The target is a response regulator from a Betaproteobacteria bacterium, possibly a single domain of the protein.

Target sequence: MRVLVIEDNVDLRDYLRLALESQEYEVFTARNGQEALGYLNGHPVDVVLTDLFMPEMDGIETISTVRKQFPSVRVVAMSGRPGVDYLSVARELGVACTLRKPFEIDELLAALKNLQP

Its site combines helix residues (I60, E61, S64, Y86, S88, V89, E92, L93) with loop residues (F53, M54, P55, E56, M57, D58, R81, V84). The binder is a 118-residue nanobody, numbered sequentially rather than by an antibody scheme.

Starting binder, the initial running best: QVQLVESGGGLVQAGGSLRLSCAASGSNSIPAVMGWYRQAPGKQRDFLAVIFKIGVTNYADSVKGRFTISRDNAKNTAYLQMNSLKVEDTAVYYCAAIDYADLDEDYWGQGTQVTVSS

Here is the predicted structure of the unmutated complex.
């Protein structure tokens, strides 16, 4: 399963990539939604894992665009911002799963396993 | 650093309508999220609505159907259209924003008073 990780924090992005690669996922990374969309235009991806708050192009815009332009790609949204339930906004946009930061890597792995055909 | 200025508050009779504006400045780009909150005397600040850059919105249940948030990205301004106003809507209304340059911080305006008379 090919996973595109969209995360602006380099340490978290690298951690997620290495953790998923250790579980035999094929992993690609992007710093924001614009880089991610550039990748999707040229490469097949099965799942997008995206943060909601990123520079340039945020995760809400990214989710909306992916759902419209790449409808077979499933989206997992993640966020840790307190206050407003921003993950509920992502759910209304039709993401397959949401993860509240901080989450254990086992939560992410369980979510991805549930998305396998 | 984002600066937010609210306007459009005032006195209105119950059942009436009012439109609040929030102009954002001091950033190289439009805010990722703009929102409206309110605080009645002696109460905590309550969430009302947020709007993302692309127009996706979320509302508190208490104002759904009566309040509409919108934004004009060309003017860097958010609006709150408030209809069917009630005395319990009396509060100071605050604009808030999340800016792309500082995604961990909420920016706040100074507030505008809305008073609904019976």

Every structure here, and every verdict on whether binding rises, falls or holds, is computed rather than measured. Replacements are always in the binder, and each variant is built on the running best.

## Variant 1

How does K53Q+V56I+N58A stack up against the running best on predicted binding? Far behind it. In CDR2, binder K53 forms a salt bridge with target E61, while V56 and N58 rest against target I60 and V89. Glutamine lacks the charge and alanine shortens the reach, but no reliable pose emerges to show what matters.

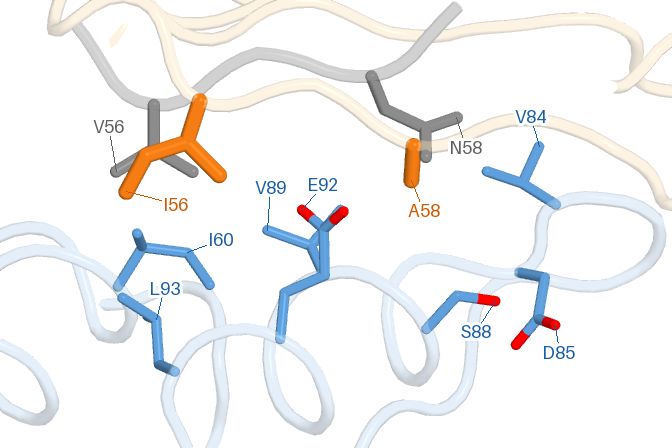
V56I and N58A near target I60 and V89, with old side chains gray, new ones orange and target residues blue. Throughout, dashed lines are the polar contacts of just the one model drawn; the text goes by what most predictions agree on, which may be fewer bonds.

## Variant 2

Should I54P+L103S+D106E be considered a predicted downgrade? Yes, a large one, with no dependable pose. Binder I54 lies against target I60 and E61. In CDR3, L103 covers target F53, M54 and P55, and D106 pairs with target R81. Proline constrains the backbone, serine gives up nonpolar surface, and glutamate may misplace the charge.

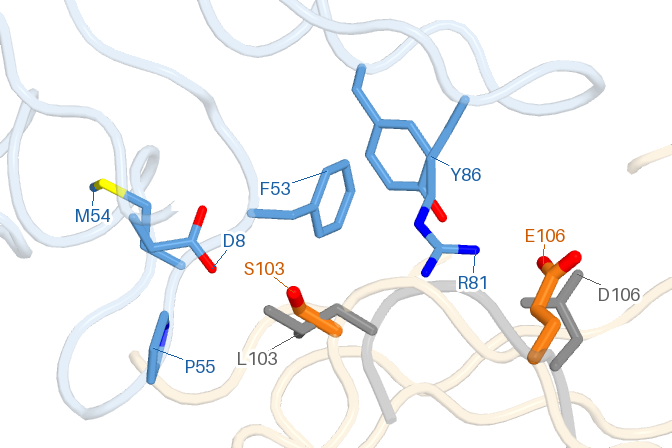
L103S and D106E near target F53, M54, P55 and R81.

## Variant 3

Suppose Y100H+L103K+D104G were present. Would the nanobody be expected to bind more poorly? Yes, much more poorly. Binder Y100, in CDR3, rests on target P55 and hydrogen-bonds to target D58, while D104 only grazes target R81. The new pose is uncertain, but histidine may fall short and lysine brings charge to a nonpolar patch.

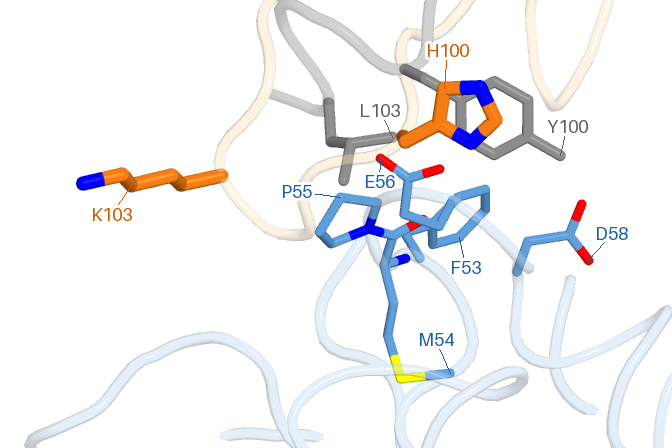
Y100H and L103K near target F53, P55 and D58.

## Variant 4

Does F52W+I98L+D106Q make the modelled association less stable? Yes, far less, and the pose is unresolved. Binder F52, in CDR2, nestles among target F53, I60, Y86 and V89, and I98, in CDR3, meets target F53 and R81. Both stay hydrophobic, whereas glutamine at 106 cannot keep the salt bridge to R81, a plausible cost.

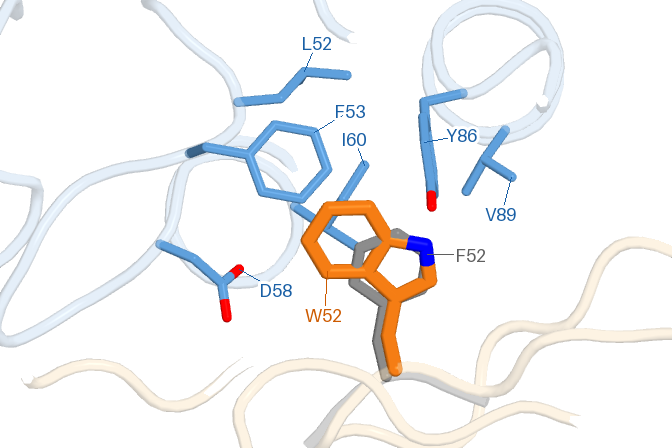
F52W among target F53, I60, Y86 and V89.

## Variant 5

How would you characterise the impact of K53R+L103H+E105T on the predicted bound state? It is strongly destabilised, leaving no trustworthy pose. Arginine keeps the charge facing target E61, and binder E105 only brushes target R81. Polar histidine may suit target F53 and M54 poorly, though its effect is not isolated.

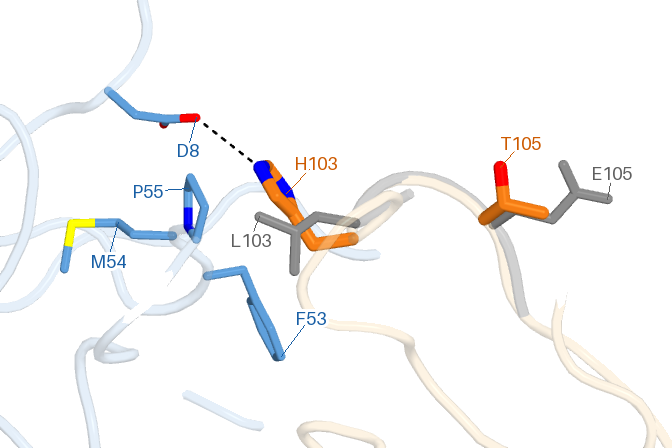
L103H and E105T near target F53, M54 and P55.

## Variant 6

Where does L103A+E105D stand against the running best on predicted binding? Far behind. No convincing complex is modelled. Aspartate keeps the charge at a marginal contact, so suspicion falls on alanine, probably too small to cover target F53, M54 and P55.

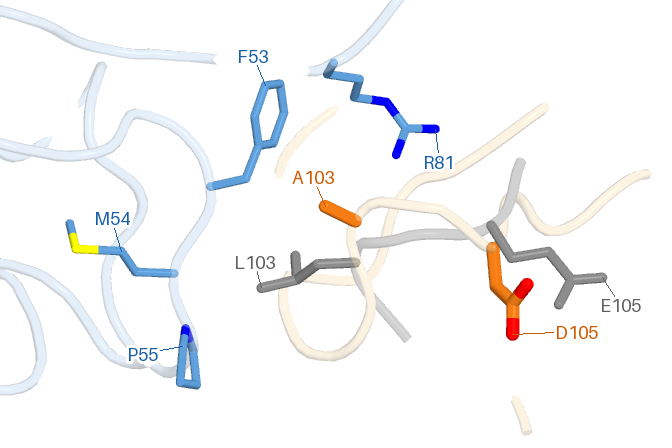
L103A and E105D near target F53, M54, P55 and R81.

## Variant 7

Is V50I+I98Q+L103Y a predicted downgrade from the running best? Yes, a steep one. Binder V50, in CDR2, sits against target V84, and isoleucine adds bulk there. Glutamine and tyrosine bring polar groups to the positions flanking target F53, which may be costly, but the pose is too uncertain to tell.

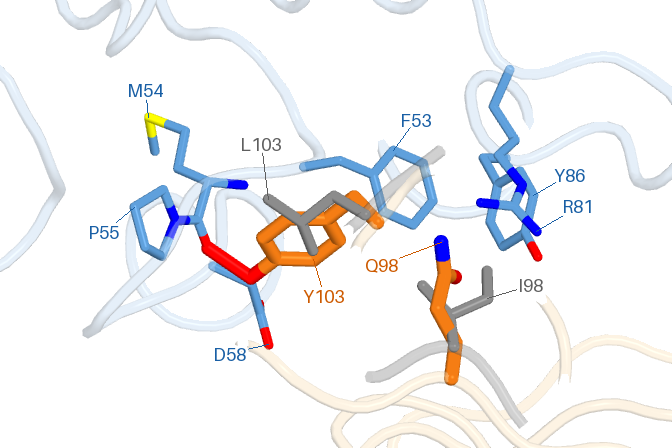
L103Y and I98Q near target F53, M54 and R81.

## Variant 8

With V50D+F52Y+Y100F present, would the nanobody be a poorer binder in the model? Yes, far poorer, without a settled pose. Aspartate sets a charge against nonpolar target V84, tyrosine adds a hydroxyl to a largely hydrophobic pocket, and phenylalanine cannot hydrogen-bond to target D58. Any of these could contribute.

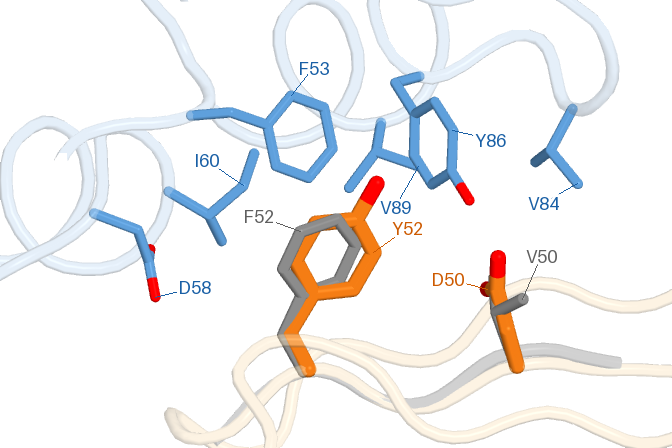
F52Y and V50D, laid onto the earlier design's pose, near target I60, V84, Y86 and V89.

## Variant 9

Does K53L+Y100K+E105R make the computed association less stable? Yes, markedly, and the binder finds no clear placement. Leucine cannot form a salt bridge with target E61, and binder 100 loses the ring resting on target P55. Arginine at 105 may also repel target R81.

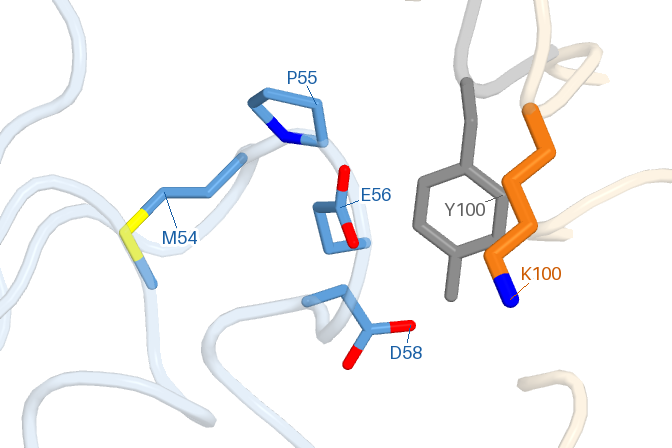
Y100K near target P55, E56 and D58.

## Variant 10

What is the expected impact of F52Y+I54L+Y100V on the bound state? It is greatly destabilised. Leucine reshapes the contact with target I60 and E61, tyrosine makes binder 52 more polar, and valine offers target D58 no side-chain hydrogen bond. Without a reliable pose, these possible costs cannot be separated.

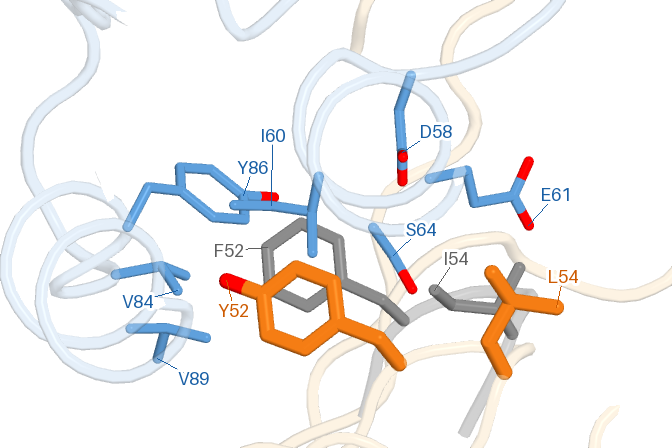
F52Y and I54L near target I60, E61, Y86 and V89.

## Variant 11

How does V56I+L103I compare with the running best on predicted binding? It falls far behind, with no credible pose. Both side chains stay hydrophobic, so the old contacts offer no clear explanation. Extra bulk beside target I60, or branching nearer the backbone beside target F53, may fit badly.

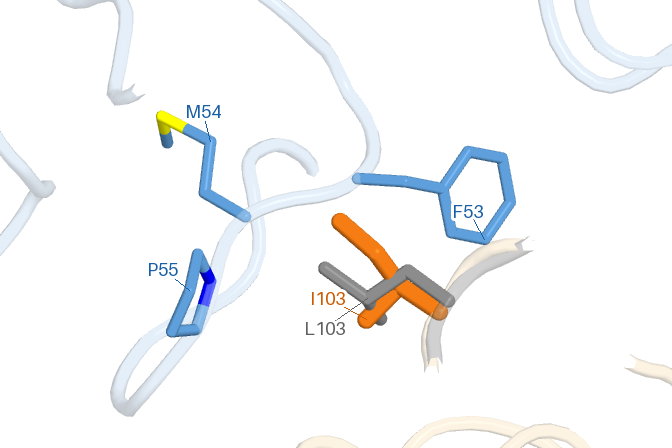
L103I near target F53, M54 and P55.

## Variant 12

Should L103Y+D106S count as a predicted downgrade? Yes, a major one, and the placement is uncertain. Serine removes the charge that pairs with target R81, while tyrosine brings a ring and a hydroxyl toward target F53 and M54. Tyrosine's own effect remains unknown, as in variant 7.

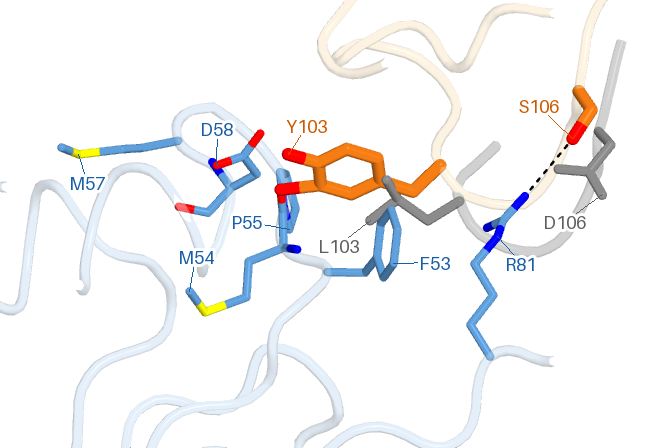
L103Y and D106S near target F53, M54 and R81.

## Variant 13

Suppose P31L+V33E were present. Would predicted binding be poorer? Yes, plainly poorer. In CDR1, binder 31 makes no consistent target contact either way. V33 only skims target F53 and Y86, whereas E33 presses against Y86 and hydrogen-bonds to it. However, binder F52 loses target F53 and binder V56 loses target I60, so the lost packing may outweigh the new bond.

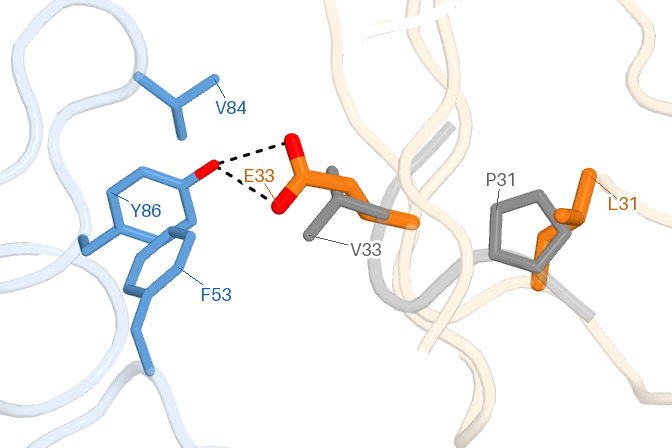
V33E and P31L near target F53, V84 and Y86.

## Variant 14

Does V33I+I54T make the modelled association less stable? Yes, much less, yielding no dependable pose. Threonine offers target I60 a smaller, more polar surface than binder I54 does, and isoleucine at 33 may crowd target F53 and Y86. Neither is tested alone.

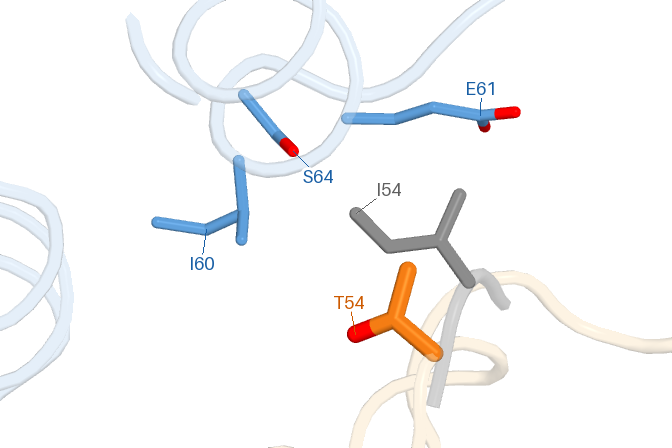
I54T near target I60, E61 and S64.

## Variant 15

How would you characterise the impact of F52W+N58T+L103F on the predicted bound state? It is stabilised, and this variant becomes the running best. Binder W52 keeps target F53, I60 and Y86 and trades V89 for D58, while T58 only grazes target S88 and V89. Binder F103 keeps leucine's contacts, including a backbone hydrogen bond to target R81. Its flat, nonpolar ring may cover target F53 and M54 better, but the credit is shared.

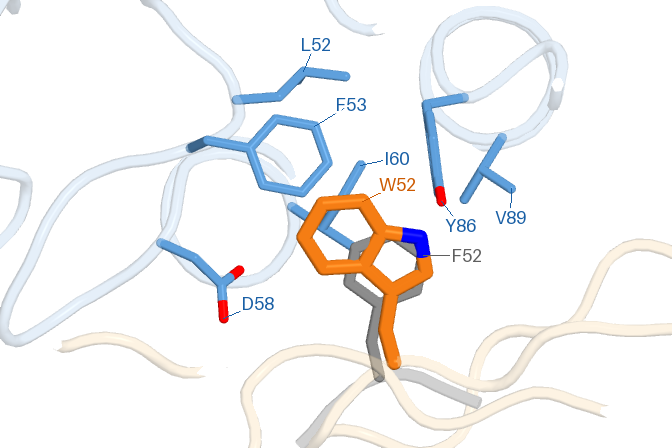
F52W among target F53, D58, I60 and Y86.

## Variant 16

How does I98V+Y100N+D106R stack up against the new running best on predicted binding? Far behind, with the pose unresolved. Valine offers target F53 less surface, and asparagine lacks the ring that meets target P55. Arginine turns the salt bridge with target R81 into a likely repulsion.

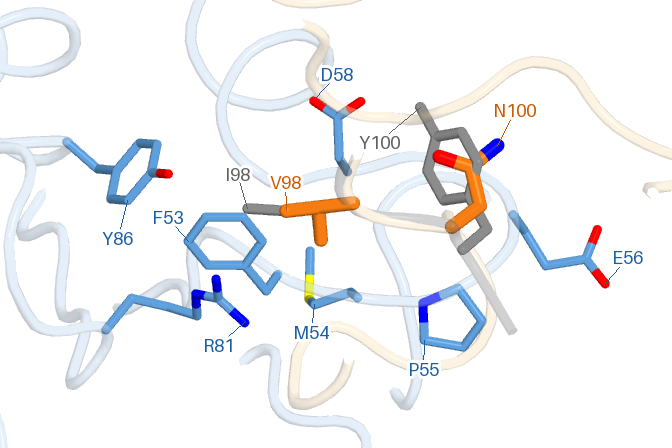
Y100N and I98V, laid onto the earlier design's pose, near target F53, P55, D58 and R81.

## Variant 17

Should W52F+I98L be considered a predicted downgrade? No, an upgrade, and it becomes the running best. Restored binder F52 gives up target D58 and regains V89, which binder T58 now also packs against. Binder L98 keeps target F53 and R81, though binder F103 loses P55. The smaller ring may seat better, or leucine may be responsible. F52W and I98L have now each appeared in an improved design, which points toward D106Q, or the combination, in variant 4.

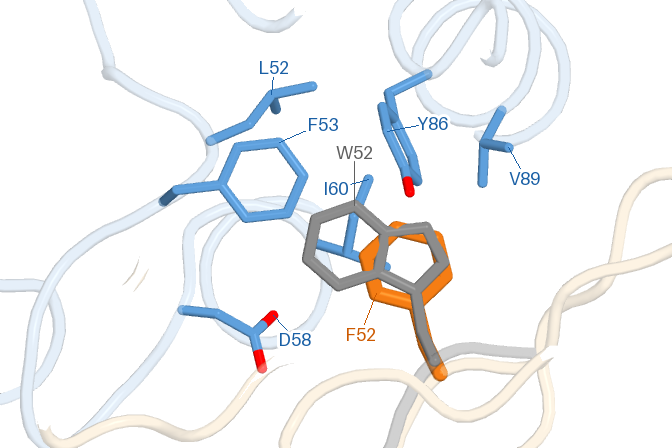
W52F among target F53, I60, Y86 and V89.

## Variant 18

Were I54L+L98V+F103W present, would the nanobody be expected to bind more poorly? Yes, far more poorly, with no reliable pose. Around target F53, valine may leave a gap and tryptophan may be too bulky. Leucine at 54 also reshapes the contact with target I60, so the cause stays open.

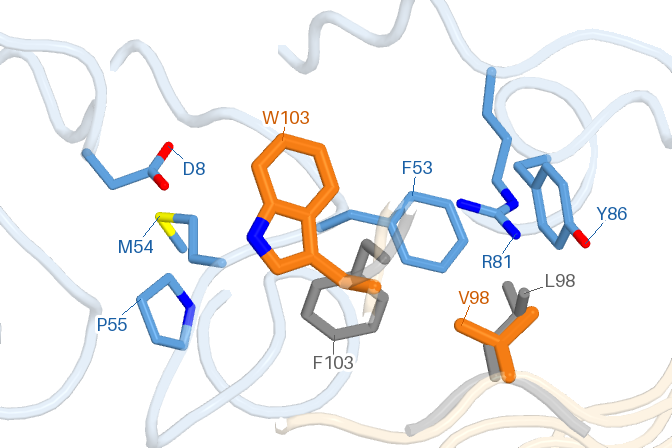
F103W and L98V near target F53, M54 and R81.

## Variant 19

Does A32F+F52N+F103M make the computed association less stable? Yes, far less, and no convincing pose remains. Binder A32, in CDR1, only brushes target D58, where phenylalanine may crowd. Asparagine and methionine remove the rings at binder 52 and 103, probably weakening the packing around target F53.

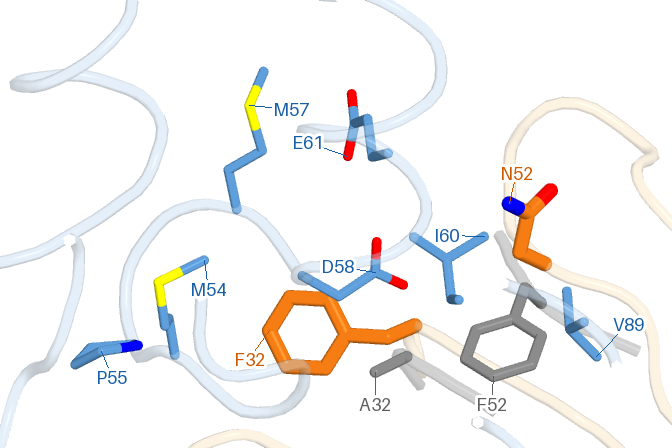
F52N and A32F near target D58, I60 and V89.

## What this target wants

The best design overall is variant 17, which carries N58T+I98L+L103F relative to the start. It is predicted to bind better, with moderate confidence in its interface.

Final binder: QVQLVESGGGLVQAGGSLRLSCAASGSNSIPAVMGWYRQAPGKQRDFLAVIFKIGVTTYADSVKGRFTISRDNAKNTAYLQMNSLKVEDTAVYYCAALDYADFDEDYWGQGTQVTVSS

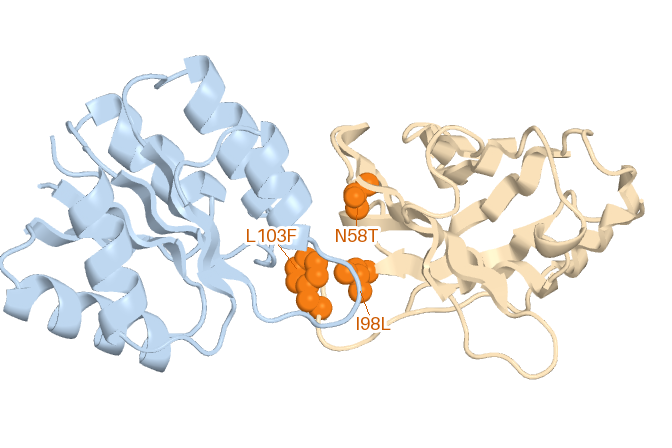
The final complex, with the target pale blue, the binder pale orange and side chains that differ from the start as orange spheres.

The predictions favor nonpolar packing around target F53 from binder F52, L98 and F103, although tryptophan at 52, isoleucine at 98 and leucine at 103 can also be accommodated. Binder I54 and V56 cover target I60, T58 meets target V89, and V50 and framework F47 cover target V84.

They also favor keeping the polar anchors: positive binder K53 for target E61, negative binder D106 for target R81, and binder Y100, whose ring meets target P55 and E56 while it hydrogen-bonds to D58.

Variants that remove those anchors, put small or polar side chains in the hydrophobic contacts, or gain a hydrogen bond while losing packing all fare worse in the models, and even conservative swaps can disappoint. Since replacements always come in groups, these preferences remain inferences.